Target, a RelE/StbE family addiction module toxin from Desulfuromonadia: MRVEWTTGAQRNLDSIERYIARDNPTAAAKTVLKIVKRTFSQLSTQPSSGKPGRIDGTRELIFTEFPYIVIYTVRQDAVFILRVFHTSQCLENLPEQ

Starting antibody Fv: VH: EVQLVQSGAEVKKPGASVKVSCKASGYIDALDFEYWVRQAPGQGLEWIGEIDLGDGEKNFNEKFKSRATLTVDTSTSTAYLELSSLRSEDTAVYYCARVLLEFYWGQGTLVTVSS VL: DIQMTQSPSSLSASVGDRVTITCKASQNLINLVAWFQQKPGKAPKGLIRSASTLLSGVPSRFSGSGSGTDFTLTISSLQPEDFATYYCQQYIAFPLTFGQGTKVEIK

Computed backbone of the complex, before any changes:
């Protein structure tokens, strides 16, 4: 199944990378790359593997190896990655921006 | 700076195995990936697989998964590709690379498979 | 597998020309594209990561751009040492895949 990364998700990945890179540029690049590769691998083959999301019509993919959650939806024949947040950020309602 | 030095050229018969080494020197980042890529004569580049040097996770191109083994000996800073059940189509230059923020490539190892 | 399609397959240009090579992906890559230069008989050399980030030691005449599915490598003023084959590579999904290459010849 095709995986599409929305502008919002791409902005989230940029923010994550910049935040980590202040202290460790190598760790920043690796973290973002692992999030993307794991998300692609998991959801392209098992689009229903995330749990039902806090927002109607979304699902959440949770990683055990890093504190990030991927918010996504499945529409037609594609997975749409909507947001990527640190687990502490997902305790609140998602911003529309 | 990282330098990658690969083992010398190999000539093999069909059905044999080959083991190519890739020794790293200089600064070594434990978070890099170790790629293996090959290039058949006159052809483009083909990714064989990789090792995540941070956690040991391996990923392979399915084309090679049943025949390729990737290992790292951290005590000698040397990575290995072993390819079994060789065929004439496996004749290629085999490259190692270390990648994340920079891309460092070995000089290549020619493996010739002929009867 | 994600297909990477380069254009053109080859080109000839003069020293000082602006050269543009494009790479189109069959799926959204975000910006997880690298560009490589390879001279005959030599290992590939990295130029660009993350679509637009220049690697250490790469001359500033090289630049990369694009996102999603369409990516471009530009050489702003071609030099004699830029005669080579150029490859794009996606690294978002396994198996990692390369474009078929673009051969640049200098007149």
């Amino acid at each position: 199944m095709r995986v599409e990364w929305t502008t919002g998700a791409q902005r989230n990945l940029d923010s994550i990378e910049r935040y980590i890179a202040r202290d460790n540029p190598t760790a920043a690049a690796k973290t973002v790359l692992k999030i993307v590769k794991r998300t692609f691998s998991q959801l392209s083959t098992q689009p229903s593997s995330g749990k039902p999301g806090r927002i109607d019509g979304t699902r959440e993919l949770i990683f055990t190896e890093f504190p990030y959650i991927v918010i996504y939806t499945v529409r037609q024949d594609a997975v749409f990655i909507l947001r990527v947040f640190h687990t502490s950020q997902c305790l609140e309602n998602l911003p529309e921006q | 700076e990282v330098q990658l030095v690969q083992s010398g050229a190999e000539v093999k018969k069909p059905g044999a195995s080959v083991k190519v080494s890739c020794k790293a020197s200089g600064y070594i980042d434990a978070l890099d990936f170790e790629y293996w890529v090959r290039q058949a004569p006159g052809q483009g580049l083909e990714w064989i697989g990789e090792i995540d040097l941070g956690d040991g996770e391996k990923n392979f191109n399915e084309k090679f998964k049943s025949r390729a083994t990737l290992t790292v000996d951290t005590s000698t800073s040397t990575a290995y590709l072993e390819l079994s059940s060789l065929r004439s189509e496996d004749t290629a230059v085999y490259y190692c690379a270390r990648v994340l923020l920079e891309f460092y490539w070995g000089q290549g190892t020619l493996v010739t498979v002929s009867s | 597998d994600i297909q990477m399609t380069q254009s053109p397959s080859s080109l000839s240009a003069s020293v000082g020309d602006r050269v543009t090579i494009t790479c189109k992906a069959s799926q959204n890559l975000i910006n997880l594209v690298a560009w490589f230069q390879q001279k005959p008989g030599k290992a590939p050399k990295g130029l660009i990561r993350s679509a637009s980030t220049l690697l250490s030691g790469v001359p500033s005449r090289f630049s990369g751009s694009g996102s999603g599915t369409d990516f471009t490598l530009t050489i702003s003023s071609l030099q004699p040492e830029d005669f080579a084959t150029y490859y794009c590579q996606q690294y978002i999904a396994f198996p990692l895949t390369f474009g078929q290459g673009t051969k640049v010849e200098i007149k």

The site is mainly helical. It runs from Pro25 and Thr26, past the positively charged Lys30, Lys34, Lys37 and Arg38, to Phe40 and Ser41. Beside it lie Gln10 and a strand carrying Trp5. VH faces the start of this stretch and its charges, while VL covers Trp5, Leu33, Val36 and Phe40.

Antibody residues are labelled VH or VL and numbered sequentially along each chain; unlabelled residues are the target's. All structures and outcomes here are computed predictions, untested by experiment. Each design is compared with the best so far, called the parent sequence.

## Design 1

The predicted outcome of methionine in place of VH Leu101 is a large gain in binding. Both side chains rest against Pro25 and Thr26, while VH Asp29 loses its hydrogen bond to Thr26. Flexible, unbranched methionine may fit this surface more comfortably, though the contacts alone do not explain the gain. This becomes the parent sequence.

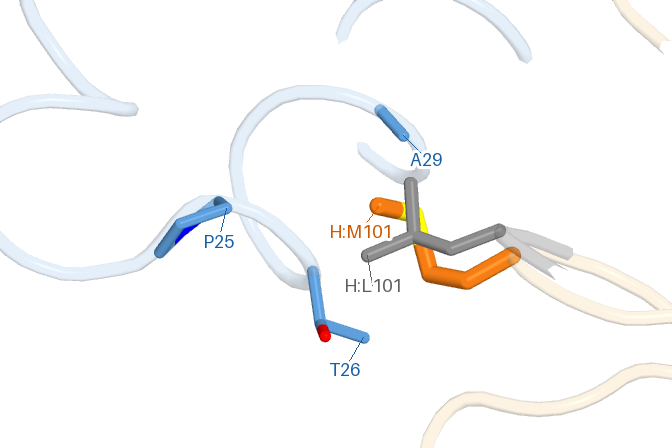
Methionine (orange) in place of VH Leu101 (gray), with target Pro25, Thr26 and Ala29 (blue). The close-ups each come from a single predicted structure, whose polar contacts are dashed; the text goes by what most predictions agree on, which may be fewer bonds.

## Design 2

Here's what tryptophan in place of VH Asp52 and alanine in place of VL Ile30 do in the model: they lower affinity sharply. No reliable complex emerges. The aspartate formed salt bridges with Lys30 and Lys34, and the isoleucine lay against Trp5, Gln10 and Val36, so either loss could be responsible. The parent sequence stays.

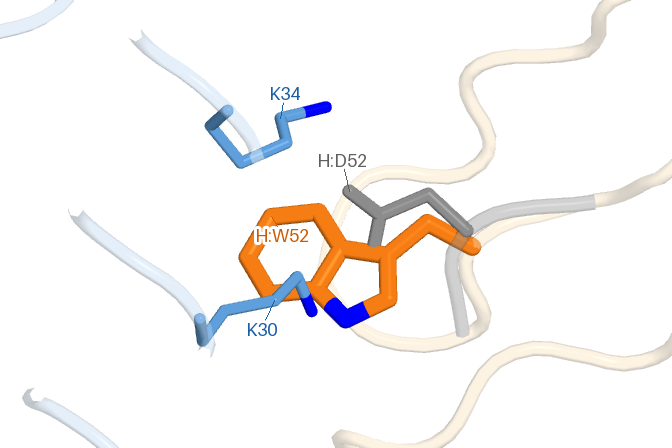
Tryptophan in place of VH Asp52, overlaid on the parent pose near Lys30 and Lys34.

## Design 3

With lysine in place of VH Leu31 and glutamate in place of VL Gln27, the complex is expected to form about as readily. VH Lys31 gives up contact with Thr26 and Ala27 but keeps the backbone hydrogen bond to Lys30, which needs no particular side chain. VL Glu27 only grazes Arg2, where glutamine sat snugly. Neither substitution is kept.

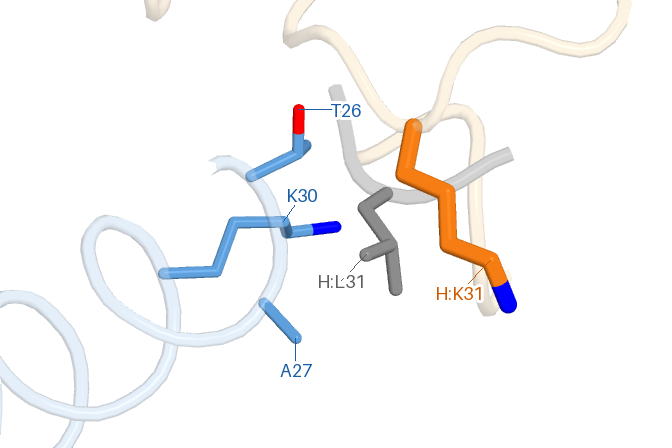
Lysine in place of VH Leu31, with Thr26, Ala27 and Lys30.

## Design 4

With tyrosine in place of VH Asp29 and asparagine in place of VH Asp55, the modelled interaction suffers greatly. The antibody docks differently: VH position 29, formerly brushing Thr26, now hydrogen-bonds to Thr73. Neutral asparagine loses the salt bridges to Lys34 and Arg38, which may have held the original pose. Both are discarded.

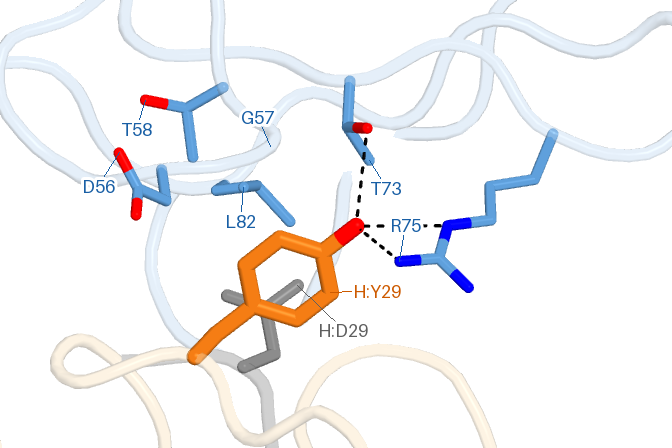
Tyrosine in place of VH Asp29 near Thr58, Thr73 and Arg75, with the parent overlaid on the new pose.

## Design 5

Glutamine in place of VH Glu50, with tyrosine in place of VH Met101, compromises predicted affinity. The salt bridge to Lys37 fades to a glancing contact, and the rigid ring reaches Pro25 but not Thr26. New contacts from neighbouring VH residues to Thr26 and Lys30 apparently fail to compensate. The parent sequence stands.

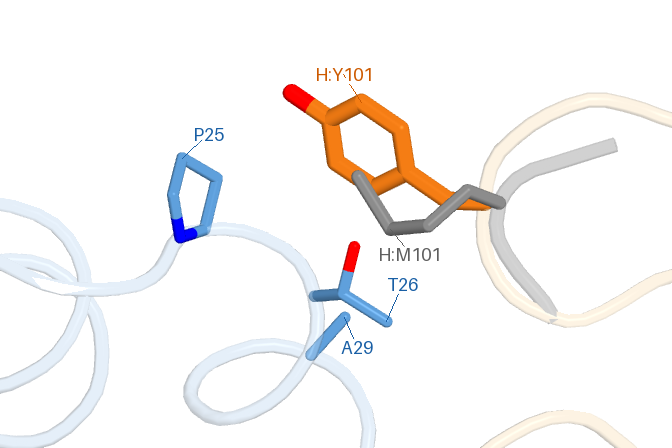
Tyrosine in place of VH Met101, with Pro25, Thr26 and Ala29.

## Design 6

The computed outcome of tryptophan in place of VL Ile30 and leucine in place of VL Ala93 is a large loss of binding. The model finds no dependable pose. Bulkier groups may crowd Trp5 and Val36 at the first position, or Phe40 at the second. Since the design with alanine at VL position 30 also fared badly, isoleucine may be about the size that fits. Neither is retained.

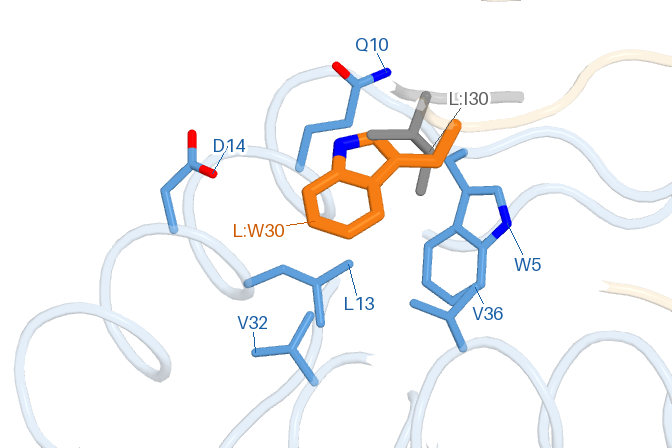
Tryptophan in place of VL Ile30, with Trp5, Gln10, Leu13 and Val36.

## Design 7

Tyrosine in place of VH Leu31 and leucine in place of VH Asp52 together lower predicted affinity steeply. Again the pose is uncertain. Leucine cannot pair with Lys30 and Lys34 as aspartate does. The earlier tolerance of lysine at VH position 31 points suspicion at the lost charge, although tyrosine could also crowd Thr26 and Ala27. Both are dropped.

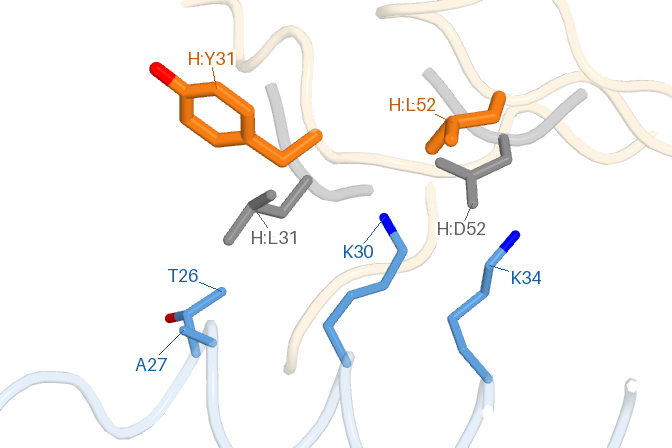
Tyrosine in place of VH Leu31 and leucine in place of VH Asp52, overlaid on the parent pose near Thr26, Ala27, Lys30 and Lys34.

## Design 8

If the binder takes asparagine in place of VH Glu34 and glycine in place of VL Ala93, its complex is predicted to form more readily. VH position 34 has no lasting target contact either way. Glycine largely withdraws from Phe40, while VL Gln27 gains contact with that ring. Removing a methyl group may let the loops settle differently, but the credit cannot be divided. Both enter the parent sequence.

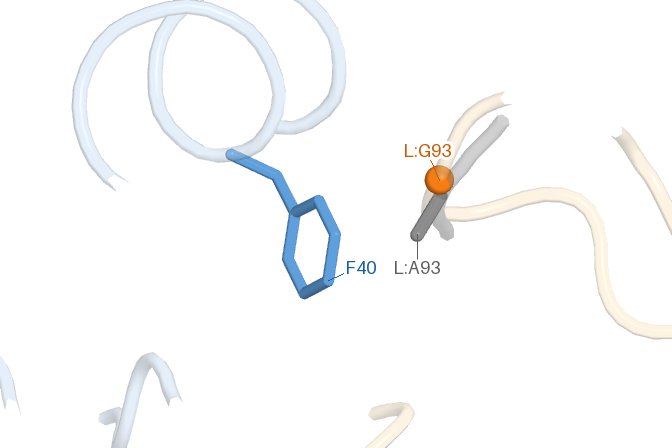
Glycine in place of VL Ala93, beside Phe40.

## Design 9

With alanine in place of VL Gly93 and aspartate in place of VL Phe94, the predicted interaction suffers. Alanine regains contact with Phe40, and aspartate trades the ring's contacts with Lys37 and Ser41 for a salt bridge to Lys37. Meanwhile VH Phe33 leaves Lys34 and VL Leu32 leaves Leu33. Burying a charge costs hydration, so an extra salt bridge need not pay. The parent sequence is unchanged.

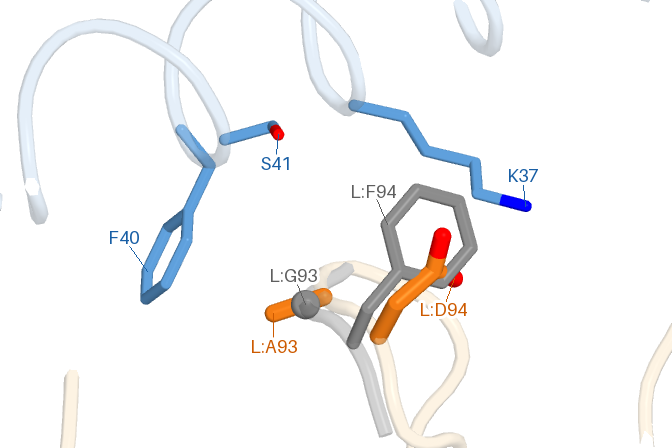
Aspartate in place of VL Phe94 and alanine in place of VL Gly93, with Lys37, Phe40 and Ser41.

## Design 10

Serine in place of VH Asp52, with glutamine in place of VL Gly93, severely compromises modelled affinity. No convincing pose remains. Serine is small and polar but cannot balance the charges of Lys30 and Lys34, and glutamine may crowd Phe40. Neither substitution goes forward.

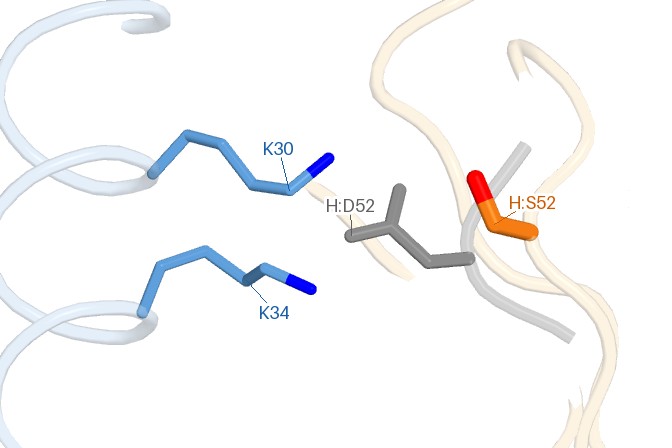
Serine in place of VH Asp52, overlaid on the parent pose near Lys30 and Lys34.

## Design 11

The expected outcome of serine in place of VH Ala30 and valine in place of VL Leu32 is a gain in binding. VH position 30 stays clear of the target, and the shorter valine eases away from Leu33 and Val36. Elsewhere, VH Leu31 gains contact with Lys30, VH Phe33 with Lys37, and VH Met101 with Pro25. The pair may let VH seat more closely, and both join the parent sequence.

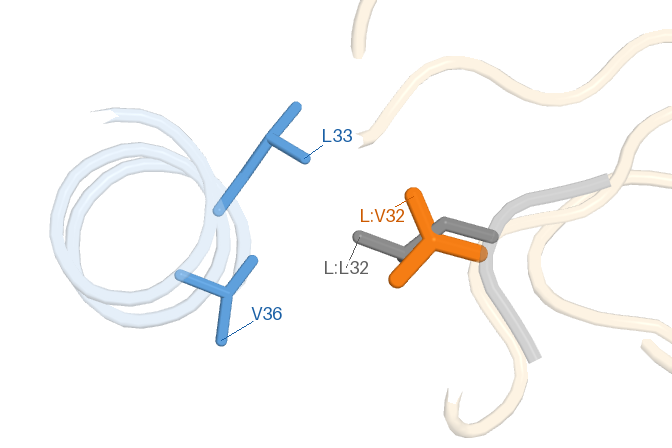
Valine in place of VL Leu32, with Leu33 and Val36.

## Design 12

Here's what glutamate in place of VH Asp55 and tryptophan in place of VL Ile92 do: they lower predicted affinity. Glutamate preserves the salt bridges to Lys34 and Arg38, and tryptophan still meets Trp5, Val36 and Phe40. However, VL Ile2 and VL Gln27 lose Phe40 as VL Phe94 gains it, suggesting that added bulk disturbs the fit. Both are set aside.

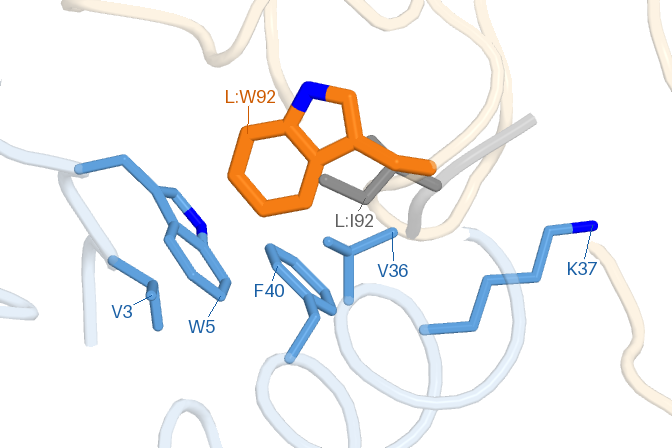
Tryptophan in place of VL Ile92, with Trp5, Val36 and Phe40.

## Design 13

With serine in place of VL Phe94, the complex is predicted to form about as readily. The contacts with Lys37 and Ser41 vanish, along with some packing elsewhere, so the ring seems dispensable. The loss in Design 9 therefore more likely reflects the added charge or the restored alanine. The parent sequence keeps phenylalanine.

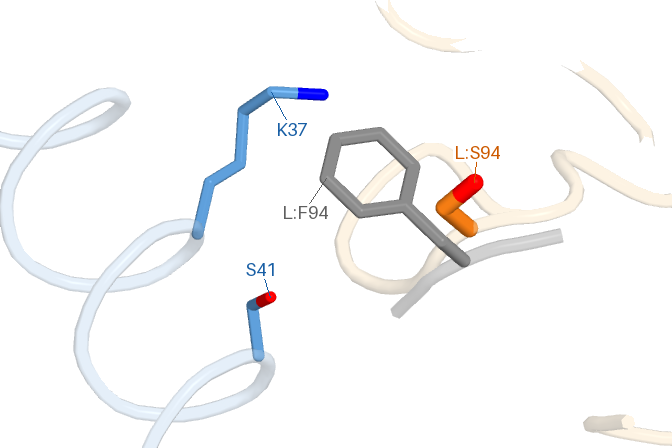
Serine in place of VL Phe94, with Lys37 and Ser41.

## Design 14

With threonine in place of VH Asp29 and tryptophan in place of VH Asp55, the computed interaction suffers badly. The model cannot place the antibody with confidence. VH Asp29 only skimmed Thr26, whereas VH Asp55 paired with Lys34 and Arg38, making that lost charge a plausible cause. Neither is adopted.

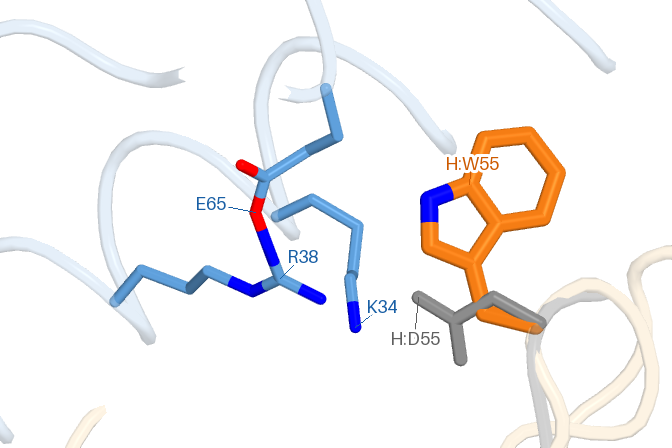
Tryptophan in place of VH Asp55, overlaid on the parent pose near Lys34, Arg38 and Glu65.

## Design 15

Glutamate in place of VH Asp29, with tyrosine in place of VH Leu100, greatly compromises predicted affinity. There is no trustworthy pose to inspect. Leucine fitted against Ala29 and Lys30, where a ring may lack room. Yet every design replacing VH Asp29 has fared poorly, so it may matter despite its faint contact. The parent sequence remains.

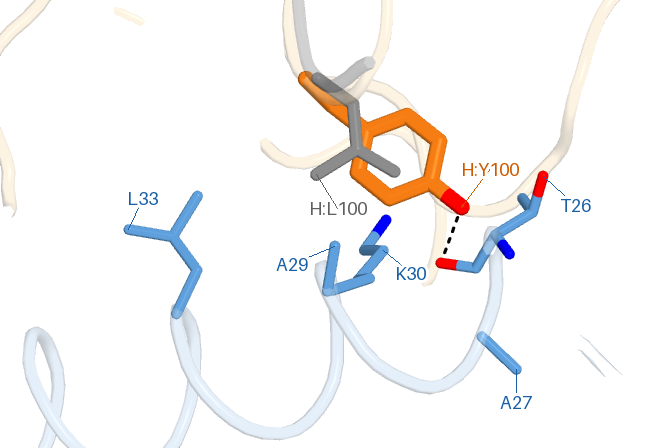
Tyrosine in place of VH Leu100, with Thr26, Ala29, Lys30 and Leu33.

## Design 16

The modelled outcome of asparagine in place of VH Met101 and methionine in place of VL Asn28 is a large loss of binding. Short, polar asparagine scarcely reaches Pro25 and Thr26, probably forfeiting useful nonpolar contact. VL Met28 brushes only Glu4, where its predecessor also skimmed Val3, Trp5 and Gln10. Nearby, VL Ile30 loses Val36. Both substitutions are left behind.

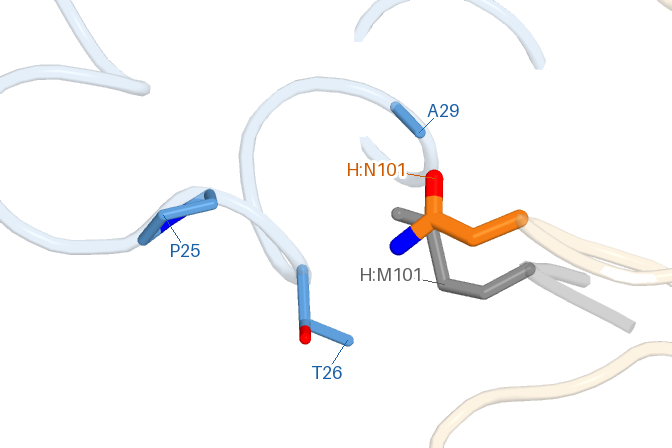
Asparagine in place of VH Met101, with Pro25, Thr26 and Ala29.

## Design 17

Tyrosine in place of both VH Glu50 and VL Asn28 lowers predicted affinity markedly. VL Tyr28 lies against Glu4 and Trp5 and hydrogen-bonds to Gln10 and the Trp5 backbone. But the VH salt bridge to Lys37 becomes a hydrogen bond, and VH Leu31 and VH Phe33 lose packing against the lysines. New contacts at the edge seem unable to offset losses at the centre. Neither is kept.

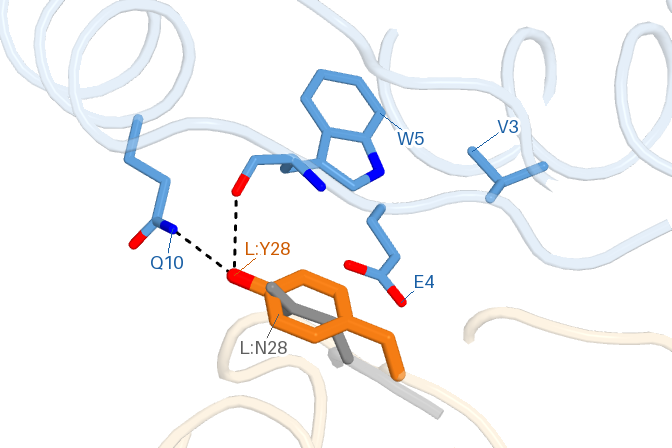
Tyrosine in place of VL Asn28, with Val3, Glu4, Trp5 and Gln10.

## What the predictions favor

Design 11 is the best overall, with a confidently modelled interface and far better predicted binding than the start. It carries VH Ser30, VH Asn34, VH Met101, VL Val32 and VL Gly93.

Final sequence: VH: EVQLVQSGAEVKKPGASVKVSCKASGYIDSLDFNYWVRQAPGQGLEWIGEIDLGDGEKNFNEKFKSRATLTVDTSTSTAYLELSSLRSEDTAVYYCARVLMEFYWGQGTLVTVSS VL: DIQMTQSPSSLSASVGDRVTITCKASQNLINVVAWFQQKPGKAPKGLIRSASTLLSGVPSRFSGSGSGTDFTLTISSLQPEDFATYYCQQYIGFPLTFGQGTKVEIK

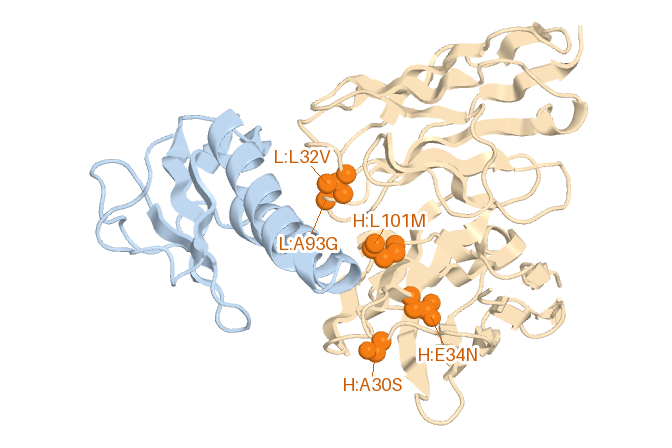
The final complex, with the target pale blue, the binder pale orange and the substituted side chains as orange spheres.

The predictions favor an acidic patch facing the target's basic helix: VH Glu50 for Lys37, VH Asp52 for Lys30 and Lys34, and VH Asp55 and VH Glu57 for Lys34 and Arg38. Every design that removes one of these charges fares worse, though each also carries a second substitution.

Around that patch, they favor nonpolar side chains of moderate size: VH Met101 on Pro25 and Thr26, VH Leu100 on Ala29 and Lys30, and VL Ile30 and VL Ile92 on Trp5 and Val36, with the latter also reaching Phe40. VH Phe33 and VL Tyr91 cover Leu33. Small residues appear to suit VL positions 32 and 93, while VH position 31 and VL position 94 allow some latitude.

On this evidence, avoid neutralizing the acidic patch or introducing large rings at already close contacts, and be wary of replacing VH Asp29. Added contacts alone are no guarantee of better predicted binding.